Biochemist: A tryptophan sits on a helix otherwise rich in alanine and leucine, and a nanobody is modelled against it. The target is a YcaO domain-containing protein from Streptomycetaceae, possibly just one domain.

Target: MATATLVGPNSDHVLDRTLLGALLWAVAEKDSGLQHVTVAARPGRTDVVLFYTGTSPCAADAAGADLCRRALWAASQLDGWRLRPGPR

Starting nanobody: EVQLVESGGGLVQAGGSLRLSCAASGFTSGHSLMYWYRQAPGKQRVVVASISSYGRTEYSNSVKGRFTISRDNAKNTVYLQMNSLKPEDTAVYYCARLSIIGRTSREHWGQGTQVTVSS

Predicted structure:
């Protein structure tokens, strides 16, 4: 399980969770081991939970962060949203 | 240049069906995400269905089980089969394509097609 938090450009913007889920799947590499994506969208904040098979917890966290960065880079609808830096 | 042309909208009775089509022209190499979103007056646009270049589909909970997205790569066309239509489905439906290439991608979207579901 990997978790990531996206922070918006302002506290009023709510991301479309269906779009973000679809983007995450679209940028995922074939055979990456990604099994499930859960998106919790709130004003100004979006939490993502990613479930991977065939990888260690550390590798899953790194893969999840990379996936989120690729989605942020790929979609203008995510302009202004940022991945909150790493850990706990 | 990528162009998207939607068709198939119209007026339909509740419980009825419509099939929307989205014909894409222009360069389409690489990963792309094709999707339909809708916007009712005064509401935020929401994505209802998406399909990846690998054929993976996603649906919003409000349309799951009623709508089906499909893709004909030979024709560069995406379809939205809408069954069991409800008045709440009334909106302008837009087809969109997001190219996922390299460092930068951009959405392309059409002008939209009106779907009106009467009770």
């Amino acid at each position: 399980m990997a978790t990531a938090t996206l922070v918006g450009p302002n506290s009023d913007h709510v991301l479309d969770r269906t779009l973000l889920g679809a983007l995450l799947w679209a940028v995922a590499e074939k055979d990456s081991g990604l099994q499930h994506v859960t998106v919790a969208a709130r004003p100004g904040r979006t939490d993502v939970v990613l479930f991977y098979t065939g990888t260690s917890p550390c590798a899953a966290d790194a893969a999840g962060a990379d996936l989120c960065r690729r989605a942020l880079w790929a979609a203008s609808q995510l302009d202004g949203w940022r991945l909150r830096p790493g850990p706990r | 240049e990528v162009q998207l042309v939607e068709s198939g909208g119209g007026l339909v009775q509740a419980g009825g069906s419509l099939r929307l089509s989205c014909a894409a022209s222009g360069f389409t190499s690489g990963h792309s995400l094709m999707y339909w979103y809708r916007q009712a007056p005064g509401k935020q646009r929401v994505v209802v269905a998406s399909i990846s270049s690998y054929g993976r589909t996603e649906y919003s909970n409000s349309v799951k089980g009623r709508f089906t997205i499909s893709r004909d790569n030979a024709k560069n066309t995406v379809y939205l089969q809408m069954n069991s239509l409800k008045p709440e489905d009334t909106a302008v439906y837009y087809c969109a394509r997001l190219s996922i290439i390299g460092r930068t991608s951009r959405e392309h979207w059409g002008q939209g097609t009106q779907v009106t579901v009467s009770s």

How do they meet?

Structural biologist: Every verdict on binding is computed from a predicted structure, and nothing is measured. Numbering is sequential along each chain, not by an antibody scheme. The nanobody's L33, Y35 and V47 cover the target's L19, A22 and L23, while its R56 and E58 lie against that tryptophan, W25. CDR3 reaches a second target stretch, W73 to Q77. Each round mutates the best nanobody so far, the template.

Biochemist: What does S52T+Y54R do in CDR2?

Structural biologist: It ranks about level, so the template stays. T52 gains contact with the target's W25 and A26, while position 54 trades a graze of A28 for one of E29 and K30. The separate effects are unknown.

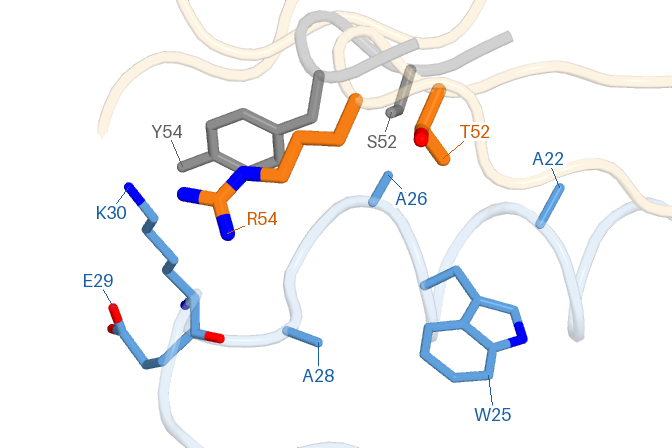
S52T+Y54R near target W25, A26, E29 and K30, with old side chains gray, new ones orange and target residues blue. Here and below, any dashes link polar atoms that lie close in one sampled model; the description keeps to bonds found in a majority of the models.

Biochemist: And S105E in CDR3?

Structural biologist: Predicted affinity falls. S105 hydrogen-bonds to the backbone of the target's A74, and glutamate may be too long to substitute. The variant has no reliable pose, so that is an inference.

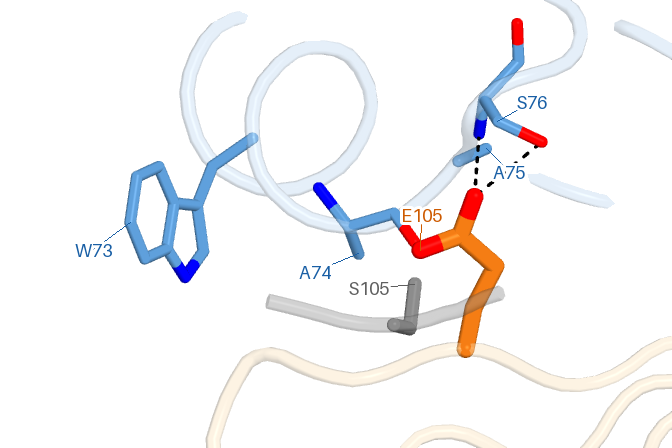
S105E beside target W73 to S76.

Biochemist: What about Y54V?

Structural biologist: It ranks lower. The tyrosine only brushes the target's A28, and the valine variant cannot be placed with confidence, so the contacts don't explain the loss.

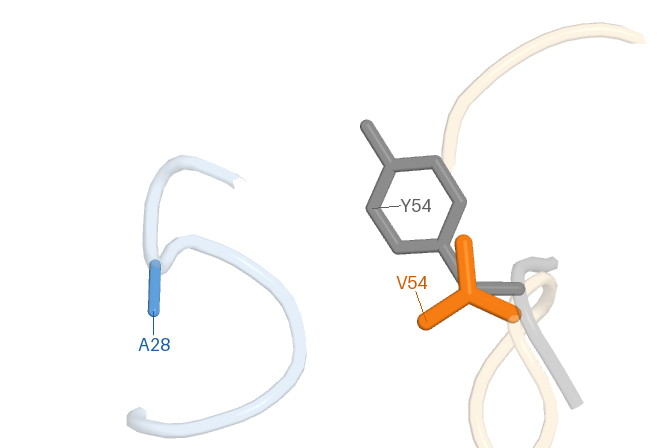
Y54V with target A28.

Biochemist: Suppose S52T comes with a CDR3 mutation, as S52T+E107Q?

Structural biologist: That pair ranks lower, with an uncertain pose. In the template, S52 has no steady partner and E107 hydrogen-bonds to the target's Q77. Losing the charge may matter, but this round doesn't isolate it.

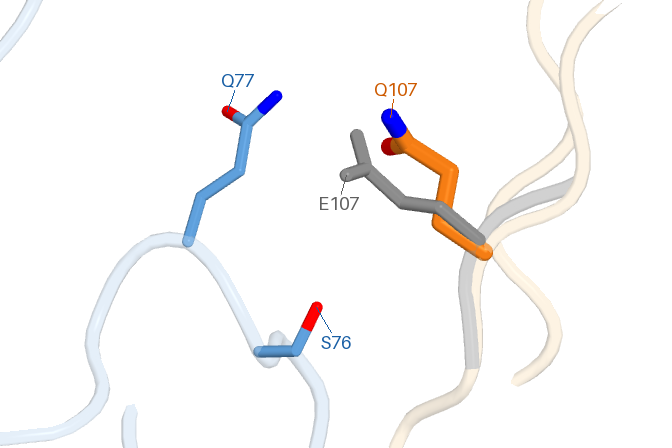
E107Q near target S76 and Q77, overlaid on the template's pose.

Biochemist: How does E58D fare in CDR2?

Structural biologist: Predicted affinity drops. E58 rests against the target's A22 and W25 and hydrogen-bonds to the tryptophan. Aspartate is one carbon shorter and may not reach, though there is no dependable model to check.

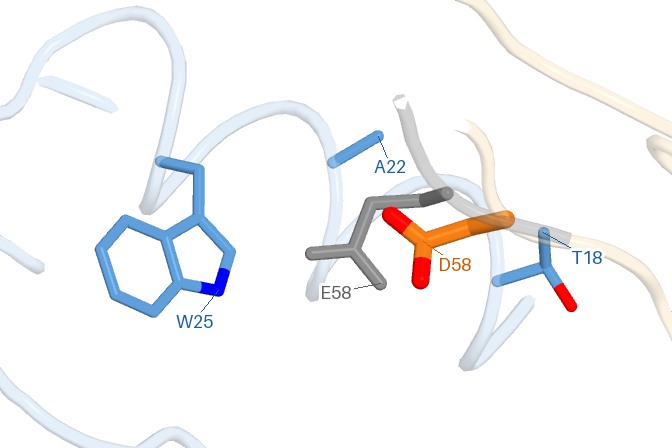
E58D with target T18, A22 and W25.

Biochemist: And G102A+E107D, both in CDR3?

Structural biologist: It ranks below the template, and its placement is unresolved. G102 makes no steady contact, but alanine could restrict the loop, while shortening E107 could cost its bond to the target's Q77. Either might be responsible.

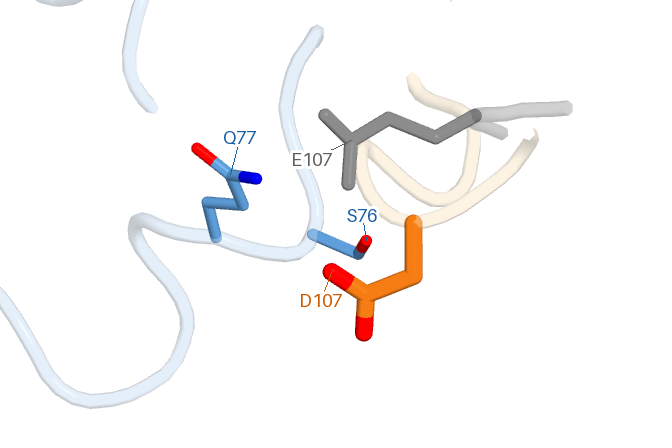
E107D near target S76 and Q77, overlaid on the template's pose.

Biochemist: What does T104F do in that loop?

Structural biologist: It lowers predicted affinity. T104 only skims the target's W73, and the variant has no trustworthy pose, so the cause is unclear.

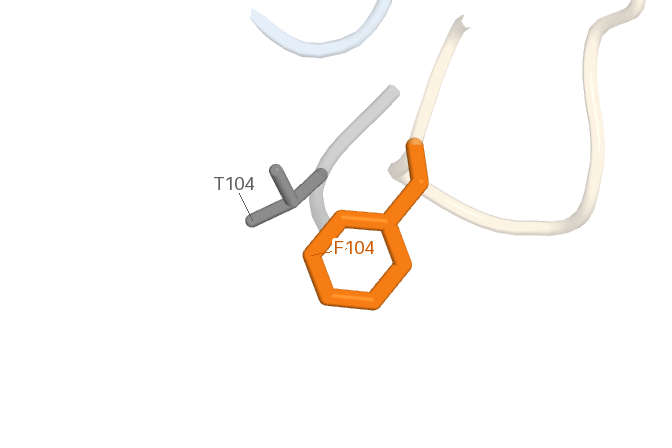
Close-up of the nanobody's T104F.

Biochemist: And S105M next door?

Structural biologist: It ranks lower, again without a clear pose. Methionine lacks the hydroxyl that can bond to the backbone of the target's A74. Together with S105E, this suggests that the position prefers something small.

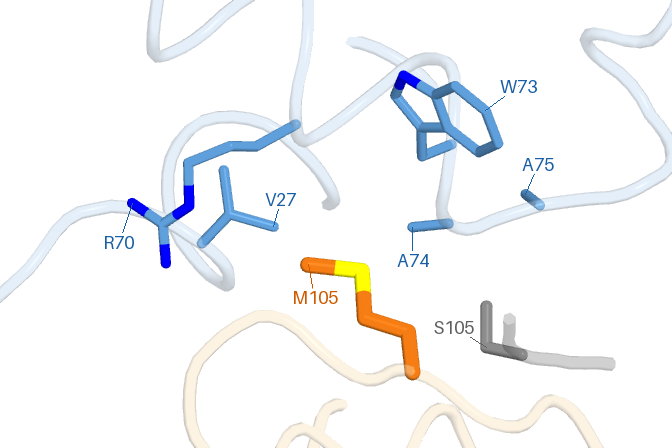
S105M among target V27, R70, W73, A74 and A75.

Biochemist: What happens with L98I, also in CDR3?

Structural biologist: Predicted affinity rises sharply, and this becomes the template. Leucine touches the target's L23 and A75; isoleucine keeps both and adds A74. Branching nearer the backbone probably fits this nonpolar patch better.

Other contacts shift too. The nanobody's R45 now meets the target's Q77, and its E107 gives up Q77 and settles against A75. Its R103 approaches the target's similarly charged R70.

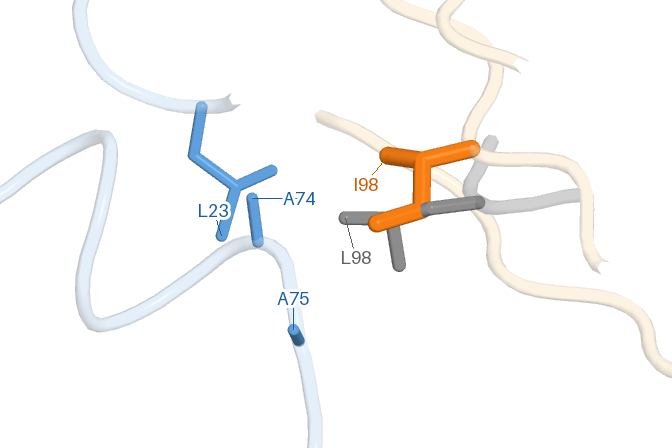
L98I with target L23, A74 and A75.

Biochemist: On that template, what about H31I+Y54W?

Structural biologist: It ranks lower. Neither original residue has a steady contact here. I31, in CDR1, meets the target's A26, while W54 only grazes the region from W25 to K30. The nanobody's I100 also gains A74, and its R103 leaves R70. These changes don't explain the decline.

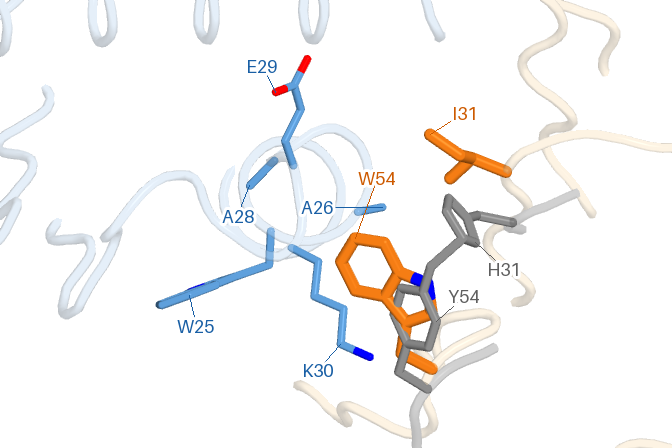
H31I+Y54W near target W25, A26 and A28 to K30.

Biochemist: And Y59V in CDR2?

Structural biologist: Predicted affinity falls steeply. Y59 hardly reaches the target's T18, and the variant has no reliable pose. The ring might support the nanobody's own structure, but the contacts can't tell us.

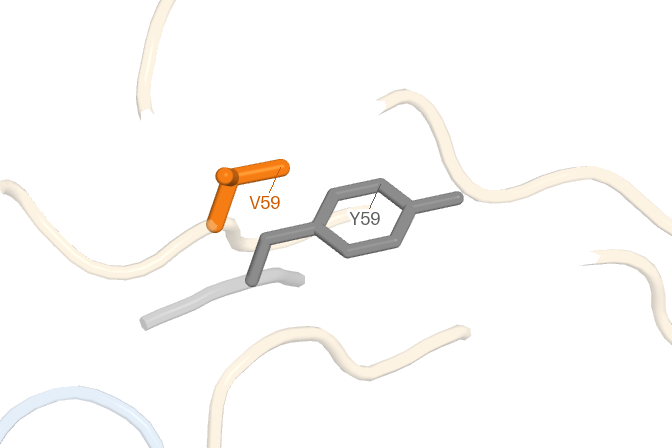
Close-up of the nanobody's Y59V.

Biochemist: How does E107M do?

Structural biologist: It ranks far lower. In this template, E107 lies against the target's A75 and hydrogen-bonds to both the backbone and side chain of S76. Methionine presumably cannot replace those bonds, although its placement is uncertain.

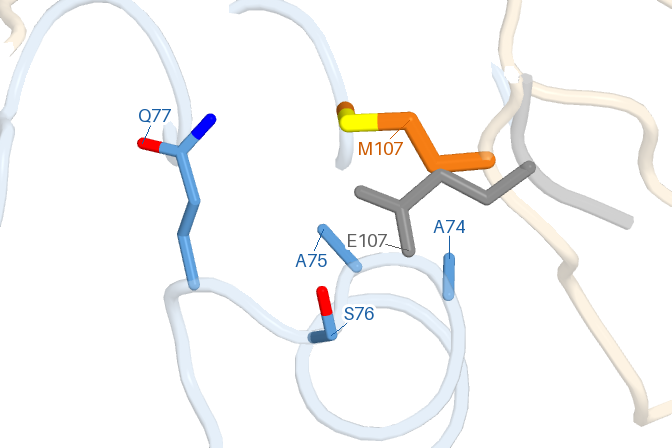
E107M near target A74 to Q77, overlaid on the template's pose.

Biochemist: And E107Y?

Structural biologist: That also ranks far lower, with no convincing pose. Tyrosine can hydrogen-bond, but one hydroxyl on a bulky ring is probably a poor substitute for a carboxylate at the target's S76.

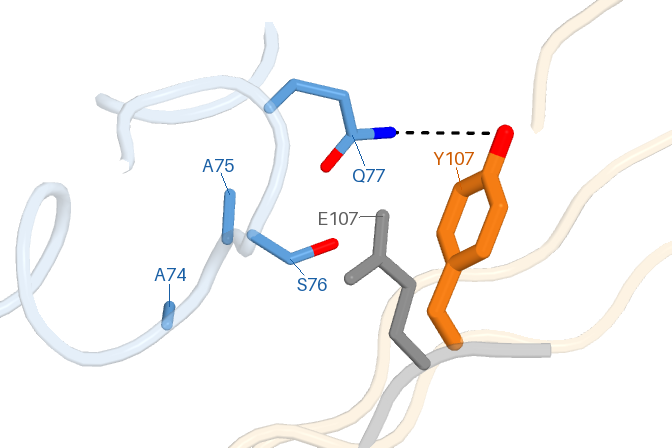
E107Y beside target A74 to Q77.

Biochemist: What about E107Q alone?

Structural biologist: Predicted affinity falls a long way. Glutamine still touches the target's A75 but loses the bonds to S76. The nanobody's R45 also loses Q77, and its I98 loses A75. With size nearly unchanged, the charged carboxylate seems to be what matters.

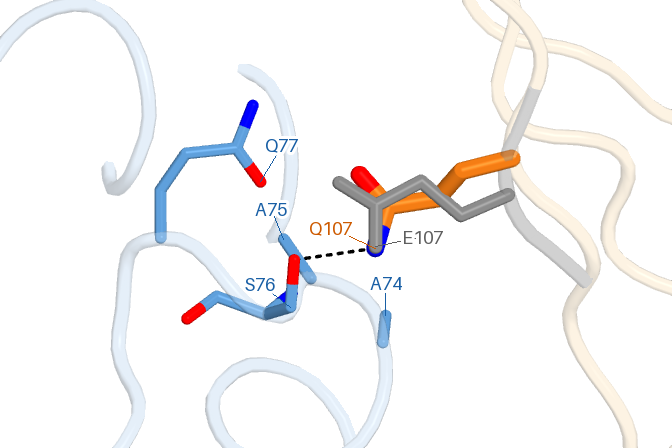
E107Q beside target A74 to Q77.

Biochemist: What comes of L33V+E58Y?

Structural biologist: The pair ranks far below the template. The nanobody's L33, in CDR1, covers the target's A22, L23 and A26, and its E58 touches A22. Valine may leave a gap, or tyrosine may crowd the helix. The pose is unresolved, and neither can be singled out.

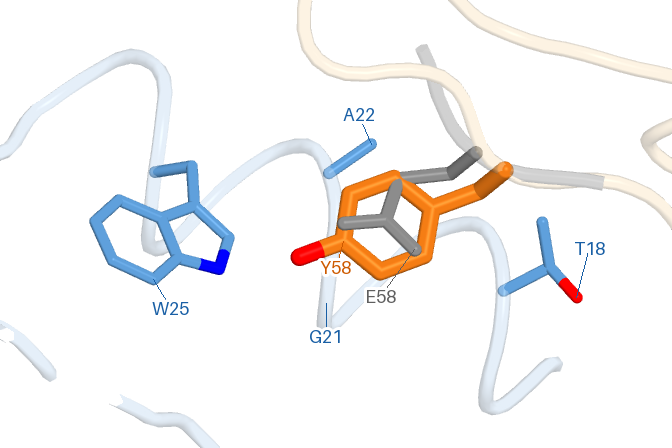
E58Y with target T18, G21, A22 and W25.

Biochemist: And Y54R by itself?

Structural biologist: It ranks higher and joins L98I in the template. Where tyrosine has no steady contact, arginine hydrogen-bonds to the backbone of the target's A28, plausibly thanks to its reach and its donor groups. The earlier round with Y54R includes S52T and lacks L98I, so either difference could explain that tie.

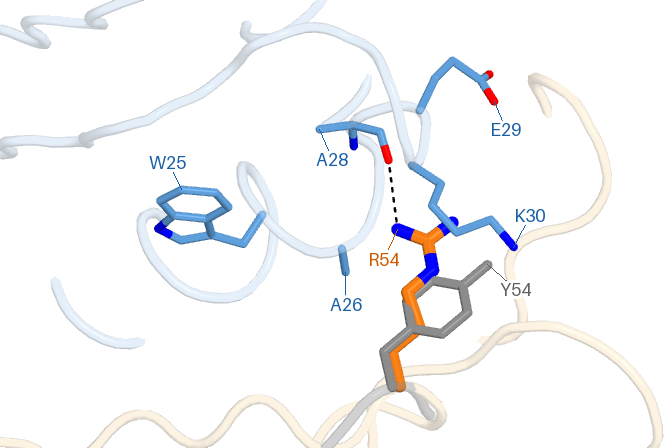
Y54R near target W25, A26 and A28 to K30.

Biochemist: What about S32Y+T57I, in CDR1 and CDR2?

Structural biologist: Predicted affinity rises, and both are carried forward. Neither position steadily touches the target before or after, so the contacts offer no explanation. An effect on loop shape is possible.

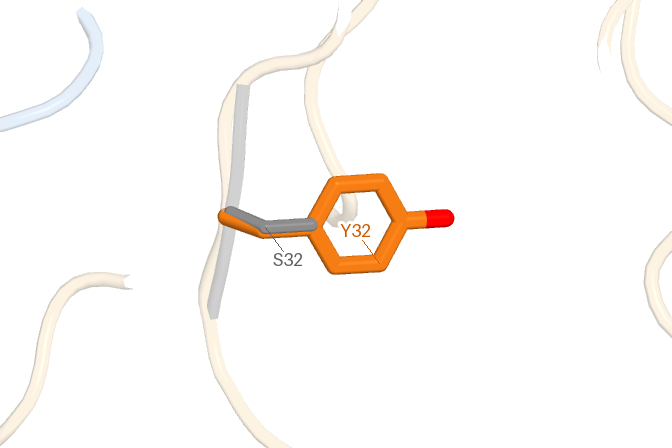
Close-up of the nanobody's S32Y.

Biochemist: And R54T+R103Q?

Structural biologist: It ranks lower, so both arginines stay. T54 loses the bond to the target's A28 and a contact with K30. R103 forms salt bridges with the target's E29 and D66 despite lying against R70, whereas glutamine merely brushes R70. The nanobody's H31 also loses its hold on A26. Any of these losses could contribute.

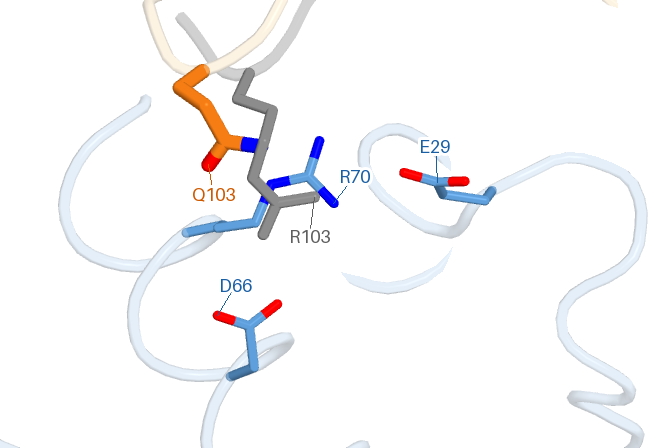
R103Q with target E29, D66 and R70.

Biochemist: Which design ranks highest overall?

Structural biologist: The one carrying S32Y+Y54R+T57I+L98I. It ranks far above the start, and its interface is predicted with confidence.

Final nanobody: EVQLVESGGGLVQAGGSLRLSCAASGFTSGHYLMYWYRQAPGKQRVVVASISSRGRIEYSNSVKGRFTISRDNAKNTVYLQMNSLKPEDTAVYYCARISIIGRTSREHWGQGTQVTVSS

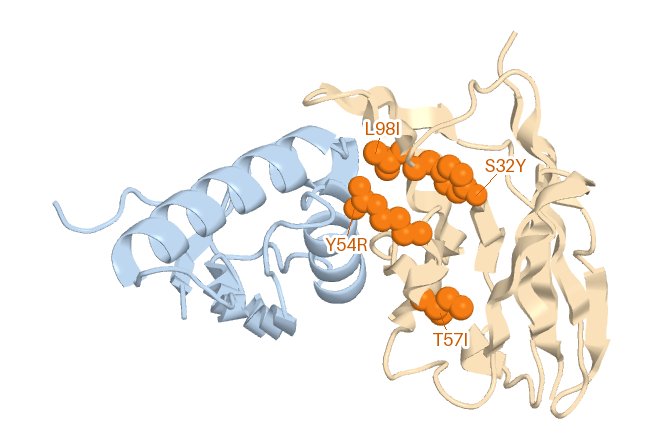
The whole final complex, with the target pale blue, the nanobody pale orange and side chains that differ from the start as orange spheres.

Biochemist: So what does this target want from a binder?

Structural biologist: The predictions favor a largely nonpolar core. The nanobody's L33, Y35, V47 and I100 cover the target helix from L19 to V27, with R56 on W25 and E58 on A22. Isoleucine at 98, against the target's A74, gives the one large predicted gain.

Around that core, they favor polar side chains with reach: glutamate at 107 for the target's S76, and arginine at 54 for the backbone of A28. The nanobody's R103 pairs with E29 and D66, and its H31 bonds to the backbone of A26, though neither is changed alone. Its Y32 and I57 are favored as a pair, for unclear reasons.

They argue against replacing the nanobody's E107, even with glutamine, shortening its E58, or putting a long side chain at 105. Y59V and T104F are disfavored too, so a residue with little target contact is not necessarily free to change.